The target is cytochrome c oxidase assembly factor 6 homolog from Rhabditomorpha, or possibly one domain of it. The site spans two helical stretches and a short loop, with small nonpolar residues set among charged ones. The binder is a nanobody.

Target sequence: MSQPEPSLKSERRKCYEARDKYVDCIDKFLAQGKNEQEAEKACRAERKEFNGDCPTSWVNHFIRKYQFERYKKTLAEQGVNIADKNALSE

Starting nanobody: EVQLVESGGGLVQAGGSLRLSCVASGINSGLYFMAWYRQPPGNERDWVATILGEKLFYADSVKGRFTVSRDNAKNTLYLQMNSLEPEDTATYYCWDRFRNIWGQGTLVTVSS

Backbone model:
Amino acid sequence: MSQPEPSLKSERRKCYEARDKYVDCIDKFLAQGKNEQEAEKACRAERKEFNGDCPTSWVNHFIRKYQFERYKKTLAEQGVNIADKNALSE
Amino acid sequence: EVQLVESGGGLVQAGGSLRLSCVASGINSGLYFMAWYRQPPGNERDWVATILGEKLFYADSVKGRFTVSRDNAKNTLYLQMNSLEPEDTATYYCWDRFRNIWGQGTLVTVSS
């Protein structure tokens, strides 16, 4: 049986609230000077709630986008402009 | 090359206010992830406040008294310090997290 996408406003709101709590937690620890690994460890509970309140594909998409936007900001401030998605291949 | 220069420090009585500035030179892309730290005499450098995009973060010891802000048109980071206490005495530094660049610091002395 396939899992349906959240279609109700309350279910989508719950998912987005958990996403925002997770991102806010990560940003809080980064703001205090922690590295990304340290921030993830400190926010494991928020990540678990995010994983549970949202479809897995949505979680993966949001996390990749969040990390990519931060990476783009880092490179732009170092004078590297990334406009081509192909430039991000490993 | 990018440089950060703090200013606005000085001597102030307890209960007073100061506004610190951190001017970034050699920057074309704005200030996205910036922080204030302080180093009390004889102590380690402590985190004070951060601006990350549109989000603001404060150490518990300064919350409600200090405000961080940014003017990207002037490439300047600010720290408004109100209700200053003697324990706020320190050299204050700005830090650009993404460029990993520190300023030289500005001394704030709060007398009782």
């Amino acid at each position: 049986m396939s899992q349906p996408e959240p279609s109700l406003k309350s279910e989508r709101r719950k998912c987005y609230e958990a996403r925002d709590k997770y991102v806010d937690c990560i940003d809080k620890f980064l703001a205090q000077g922690k590295n990304e690994q340290e921030a993830e460890k400190a926010c494991r509970a928020e990540r678990k709630e995010f994983n549970g309140d949202c479809p897995t594909s949505w979680v993966n998409h949001f996390i990749r986008k969040y990390q990519f936007e931060r990476y783009k900001k880092t490179l732009a401030e170092q004078g590297v402009n990334i406009a081509d998605k192909n430039a991000l291949s490993e | 090359e990018v440089q950060l220069v703090e200013s606005g420090g000085g001597l102030v009585q307890a209960g007073g206010s100061l506004r610190l500035s951190c001017v970034a030179s050699g920057i074309n892309s704005g200030l996205y992830f910036m922080a204030w730290y302080r180093q009390p005499p004889g102590n380690e450098r402590d985190w004070v406040a951060t601006i990350l995009g549109e989000k603001l973060f404060y150490a518990d010891s300064v919350k409600g008294r200090f405000t961080v802000s940014r003017d990207n048109a002037k490439n300047t980071l600010y720290l408004q310090m109100n209700s200053l206490e003697p324990e706020d005495t320190a050299t204050y530094y700005c830090w650009d997290r993404f460029r990993n660049i520190w300023g030289q610091g500005t001394l704030v002395t709060v007398s009782s």

Numbering is sequential along each chain, with no antibody scheme applied. All structures and binding effects here are computed, and none has been tested experimentally.

At the start, the binder's Phe33, Trp47, Thr50 and Phe57 surround target Ala31, while its Lys55 forms salt bridges with target Asp24 and Asp27. CDR1 and CDR3 reach the other helical stretch, around target Lys73 and Glu77. Each candidate is made from, and compared with, the best design so far, called the template.

## Serine in CDR1

What does G30S do to the nanobody? Predicted affinity rises. Binder Gly30 only grazes target Glu77, whereas serine supplies a hydroxyl that hydrogen-bonds to it. That bond probably outweighs the packing lost between binder Phe98 and target Arg70. G30S enters the template.

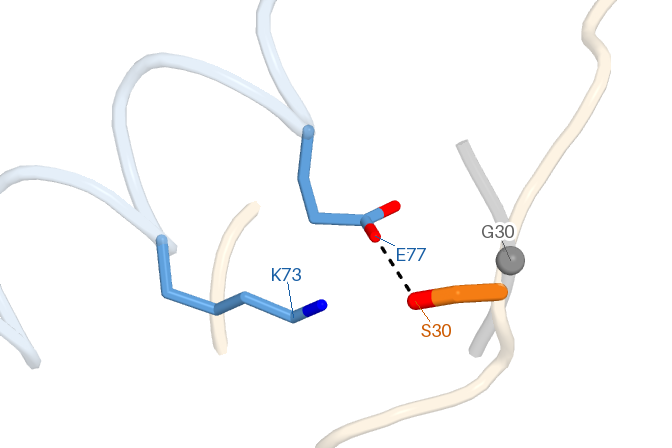
G30S near target Lys73 and Glu77, with the old side chain in gray, the new one in orange and target residues in blue. In every panel, a dashed line is a polar contact in that particular model; some don't hold up in repeat predictions, and the text doesn't count them.

## A larger ring in CDR3

How does F98W fare? The predicted effect is negative. Like the binder's phenylalanine, tryptophan packs against target Lys73, Thr74 and Glu77, but the backbone at this position loses its hydrogen bond to target Gln78. The bigger ring may displace the loop without finding any new partner. Phe98 stays.

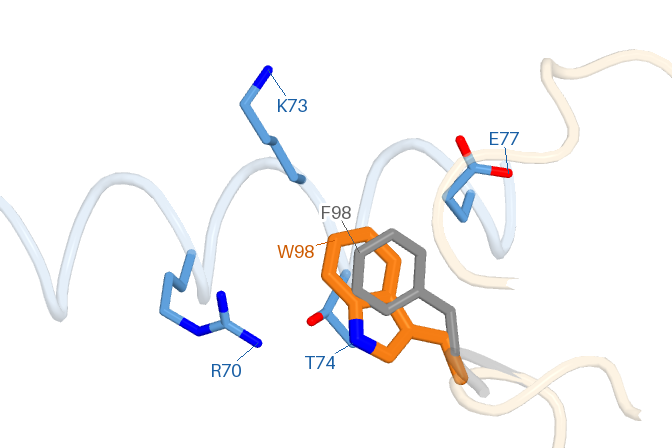
F98W with target Arg70, Lys73, Thr74 and Glu77.

## Alanine in CDR2

Can the binder take T50A? Predicted affinity decreases. Thr50 both touches target Ala31 and hydrogen-bonds to its backbone. Alanine keeps the touch but has no hydroxyl, so the missing bond is the likely cost. The template keeps threonine.

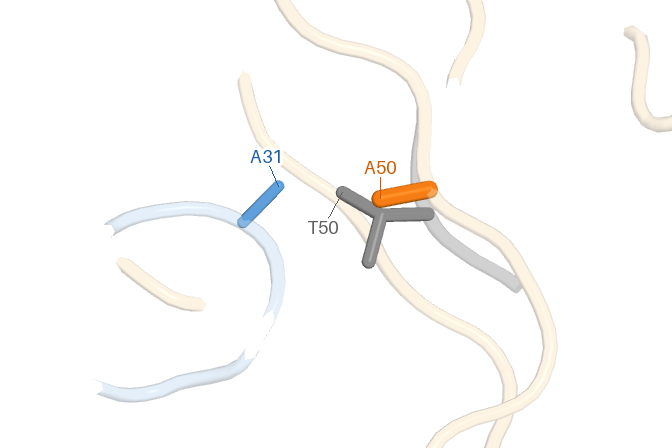
T50A beside target Ala31.

## Neighboring rings in CDR1

What follows from Y32H/F33Y? Predicted affinity falls sharply, and the candidate is set aside. In the template, binder Tyr32 rests against target Lys73, and binder Phe33 covers target Leu30 and Ala31. The candidate has no reliable modeled placement. An added hydroxyl may suit that nonpolar patch poorly, but either substitution could be responsible.

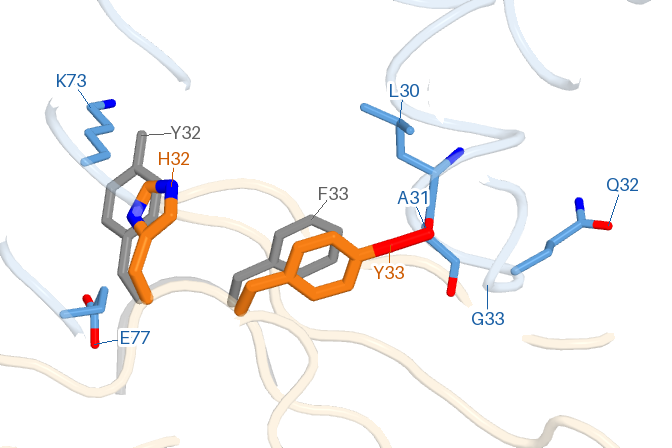
Y32H/F33Y with target Leu30, Ala31, Gln32, Gly33, Lys73 and Glu77.

## Polar rings in two loops

Does F33H/F98Y change the picture? This candidate is predicted to bind more weakly and is not kept. Binder His33 still meets target Leu30 but, unlike phenylalanine, misses Ala31. Binder Tyr98 gains a hydrogen bond to target Arg70 while giving up packing on Lys73, and binder Arg99 loses its salt bridge to target Glu77. The losses apparently exceed the gain, though the two substitutions cannot be separated.

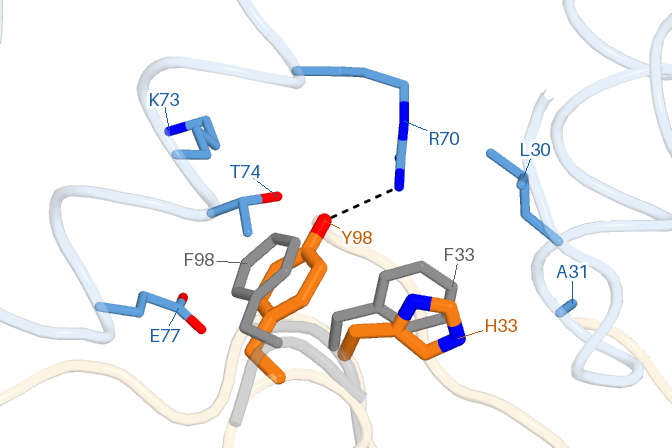
F33H/F98Y with target Leu30, Ala31, Arg70, Lys73, Thr74 and Glu77.

## Arginine and serine

What is the net effect of S30R/F98S? Predicted binding is essentially unchanged, so the template stands. Binder Arg30 forfeits serine's bond to target Glu77 and puts a positive charge near target Lys73. Binder Ser98 trades much of the ring's packing for a hydrogen bond to Glu77. Elsewhere, binder Ser29 bonds to the backbone of target Ala76 and binder Tyr32 engages Glu77, while binder Arg99 loses its salt bridge. These shifts seem to cancel.

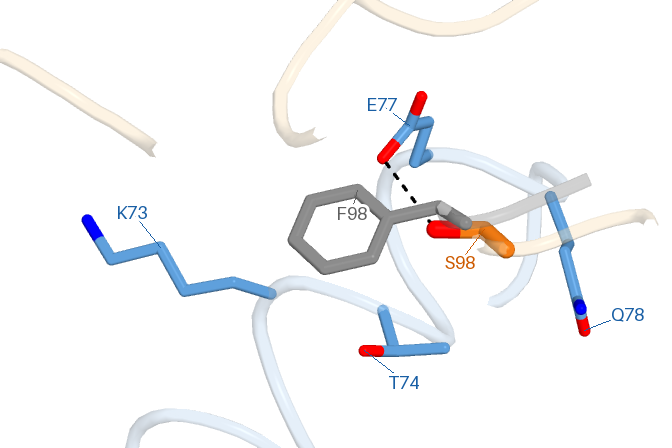
F98S with target Lys73, Thr74, Glu77 and Gln78.

## Isoleucine and asparagine

Where does L52I/F98N leave the design? Predicted affinity holds about level, and neither substitution is adopted. Binder residue 52 switches its packing from target Asp27 to Ala31. Binder Asn98 loses the ring's contact with target Lys73, but still touches Thr74 and hydrogen-bonds to Glu77, as the backbone of binder Tyr32 now does too. Polar bonds may be able to stand in for aromatic packing here.

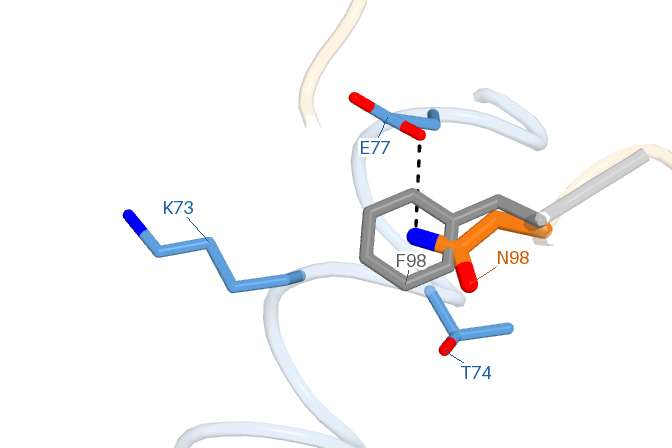
F98N with target Lys73, Thr74 and Glu77.

## Added bulk in CDR2

How does the binder respond to T50W/F57Y? Predicted binding is greatly reduced, and the template is retained. Binder Thr50 normally bonds to the backbone of target Ala31, while binder Phe57 lies across target Asp27, Lys28 and Ala31. The candidate's arrangement is too uncertain to read. Tryptophan removes the hydroxyl and may crowd the space, although this pair alone cannot establish that.

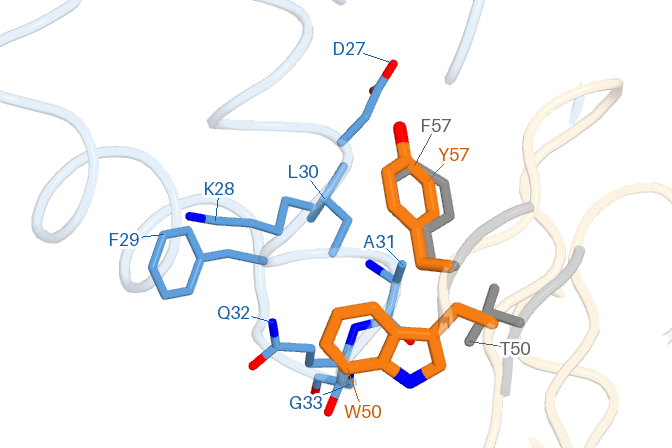
T50W/F57Y laid onto the template's pose, with target Asp27 through Gly33.

## A pair of glutamates

What happens with Y32E/F57E? The predicted effect is strongly negative, so both are discarded. The binder loses the rings that lay against target Lys73 and against target Asp27, Lys28 and Ala31, and no dependable complex emerges. Although both patches include a lysine, target Glu77 and Asp27 are nearby and could repel the new acids.

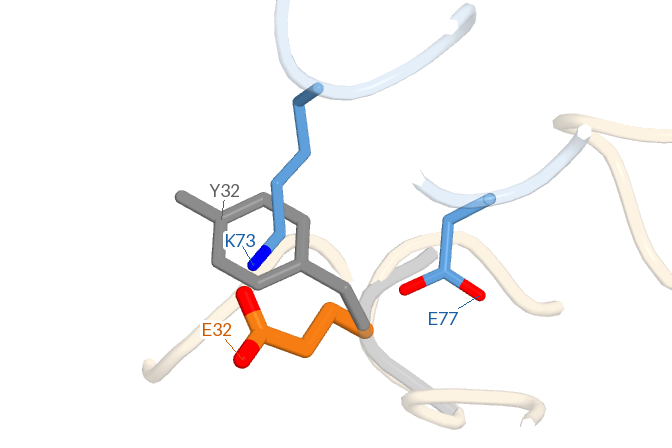
Y32E laid onto the template's pose, with target Lys73 and Glu77.

## Moving a tyrosine along CDR1

What comes of L31Y/Y32S? Predicted affinity increases. Binder Leu31 has no consistent target contact, and Tyr31 merely brushes target Glu77. Binder Ser32 gives up tyrosine's packing on target Lys73 but hydrogen-bonds to Glu77 through both side chain and backbone, and binder Ser30 now packs against that glutamate too. A small donor plausibly lets the loop settle around the acid, though the credit belongs to the pair. Both join the template.

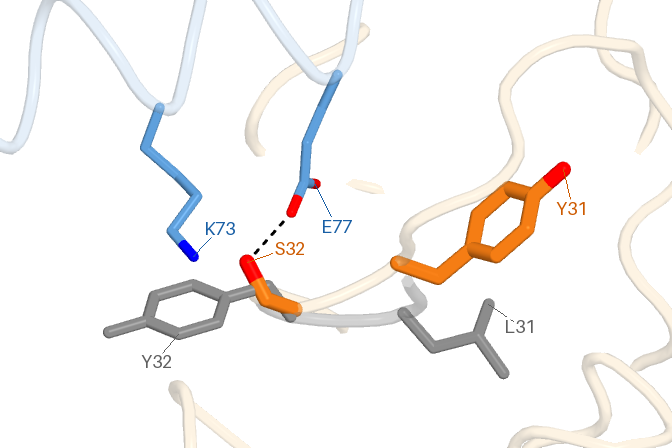
L31Y/Y32S with target Lys73 and Glu77.

## Glutamine and a charge reversal

How does S32Q/R97E compare? It is predicted to bind far more weakly and is dropped. In the template, binder Ser32 bonds to target Glu77, and binder Arg97 bonds to the backbone of target Leu30 and Lys34. Glutamate cannot donate hydrogen bonds to backbone carbonyls as arginine can, and glutamine may be too long for serine's place. With no trustworthy model of the complex, both explanations remain tentative.

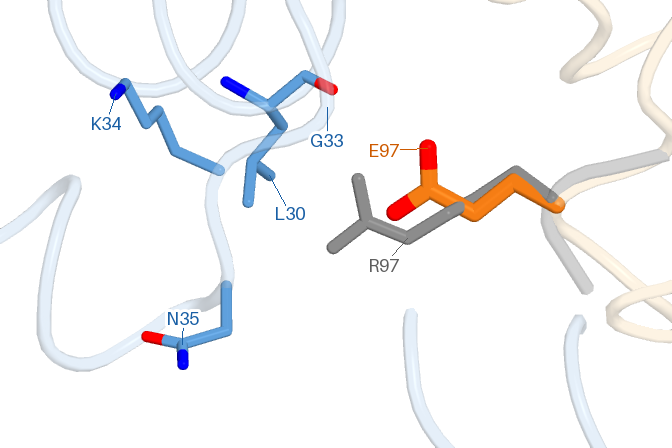
R97E laid onto the template's pose, with target Leu30, Gly33, Lys34 and Asn35.

## Replacing two phenylalanines

What does F57G/F98S produce? Predicted affinity falls steeply, leaving the template as it is. The binder loses a ring against each helical stretch, and its position on the target becomes uncertain. Since F98S appeared earlier in a neutral pair, suspicion leans toward glycine, which has no side chain to cover target Asp27, Lys28 and Ala31. The background differs, however, so this is only an inference.

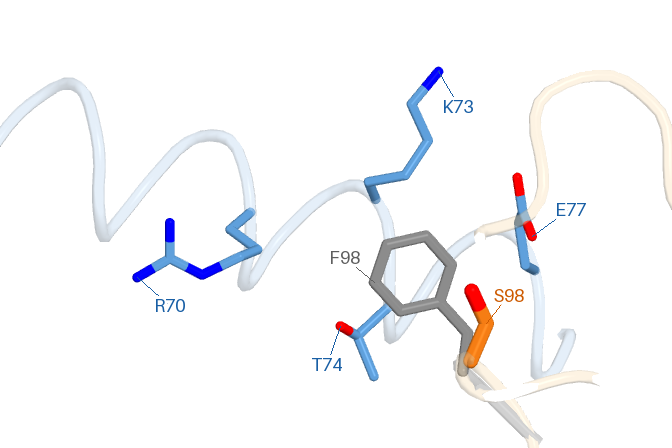
F98S laid onto the template's pose, with target Arg70, Lys73, Thr74 and Glu77.

## Lysine and tyrosine

Does S30K/F57Y shift the balance? Predicted binding is about the same, and the template carries on. Binder Lys30 keeps serine's packing on target Glu77 but loses the hydrogen bond. Binder Tyr57 covers target Asp27, Lys28 and Ala31 just as phenylalanine does. This apparent tolerance points to T50W as the likelier cause of the earlier drop with T50W/F57Y.

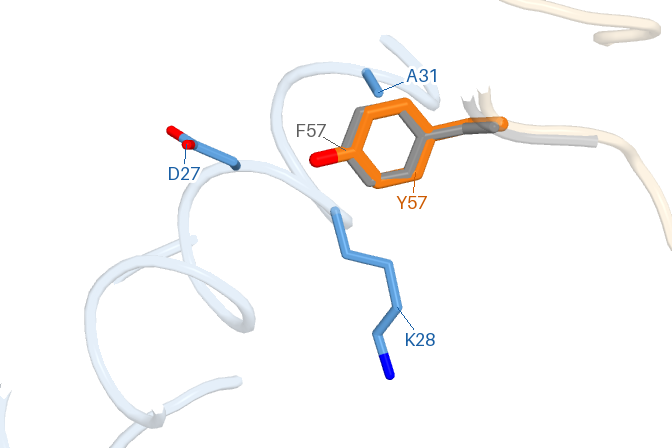
F57Y with target Asp27, Lys28 and Ala31.

## Two branched side chains

What about the conservative pair S32T/L52I? Predicted binding is reduced, so neither is kept. Binder Thr32 preserves both hydrogen bonds to target Glu77 and adds packing, while binder Ser30 loses its own packing there. Binder Ile52 again leaves target Asp27 for Ala31. The extra methyl at position 32 might nudge CDR1, but the contacts offer no clear explanation.

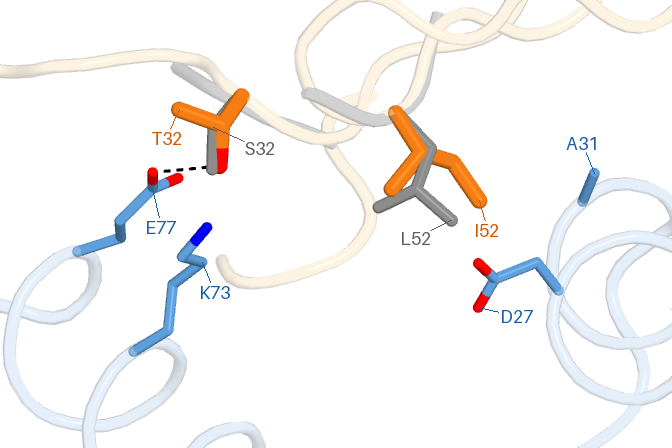
S32T/L52I with target Asp27, Ala31, Lys73 and Glu77.

## Leucine and tryptophan

How does Y31L/L52W turn out? Predicted affinity decreases greatly, and the candidate is passed over. Binder Trp52 keeps leucine's contact with target Asp27 and adds target Leu30 and Arg70. Yet CDR1 loosens around target Glu77: binder residue 31 no longer brushes it, Ser30 loses its bond and packing, and Ser32 loses its backbone bond. Tryptophan may shift the binder, or Tyr31 may be needed to shape the loop.

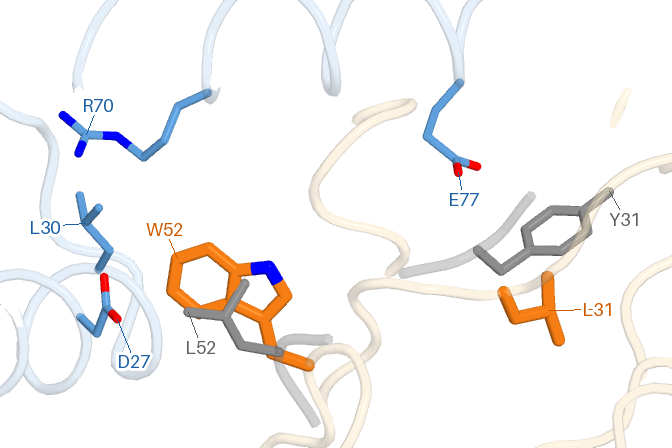
Y31L/L52W with target Asp27, Leu30, Arg70 and Glu77.

## An amide and an acid in CDR3

What does F98N/N100D bring? The predicted effect is positive. Binder Asn98 replaces the ring's broad packing with hydrogen bonds to target Thr74 and Glu77, while still touching Thr74 and keeping its backbone bond to target Gln78. Binder Ser32 gains packing on target Lys73, and binder Trp95 loses contact with target Gly33. Binder residue 100 has no lasting target contact before or after. The amide seems well matched to this polar surface, but an indirect contribution from Asp100 is possible. Both are carried forward.

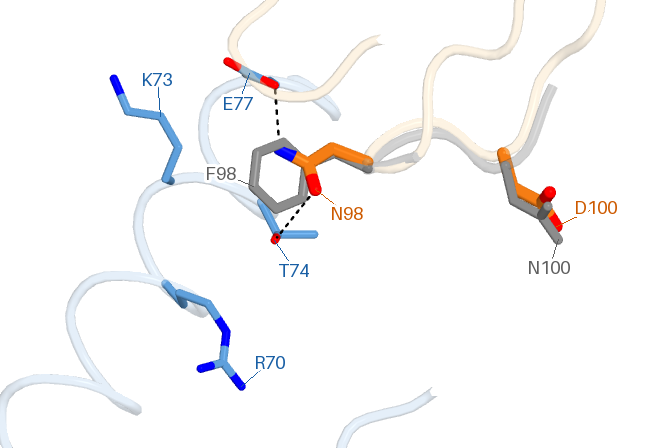
F98N/N100D with target Arg70, Lys73, Thr74 and Glu77.

## The resulting nanobody

The best design overall carries G30S/L31Y/Y32S/F98N/N100D. It is predicted to bind far more tightly than the starting nanobody, with a confidently modeled interface.

Final sequence: EVQLVESGGGLVQAGGSLRLSCVASGINSSYSFMAWYRQPPGNERDWVATILGEKLFYADSVKGRFTVSRDNAKNTLYLQMNSLEPEDTATYYCWDRNRDIWGQGTLVTVSS

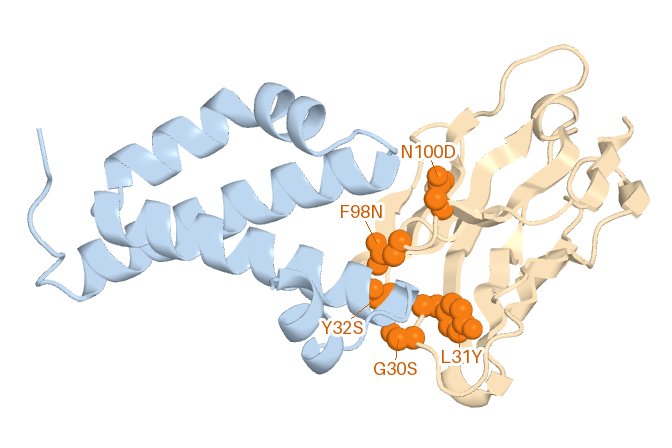
The final complex, with the target in pale blue, the binder in pale orange and side chains that differ from the start as orange spheres.

## What this target asks of a binder

Around target Glu77, the predictions favor compact hydrogen-bond donors: serine at binder positions 30 and 32 and asparagine at 98, alongside the Tyr31 and Asp100 that arrived with them. Binder Arg99 bonds to the glutamate's backbone, and the backbone of binder residue 98 reaches target Gln78. Binder Asp96 remains close to Glu77, a possible repulsion that no candidate explores.

Around target Ala31, they favor keeping the starting arrangement. The binder's Phe33, Trp47 and an aromatic ring at 57 supply packing, Thr50 and Trp47 bond to the target backbone, and Leu52 rests on target Asp27. On either side, binder Lys55 pairs with target Asp24 and Asp27, and binder Arg97 holds the backbone of target Leu30 and Lys34.

The predictions argue against alanine at binder position 50 and tryptophan at 98. With less certainty, because these came in pairs, they also discourage tryptophan at 50 or 52, polar rings at 33, loss of the ring at 57, and glutamate at 32 or 97.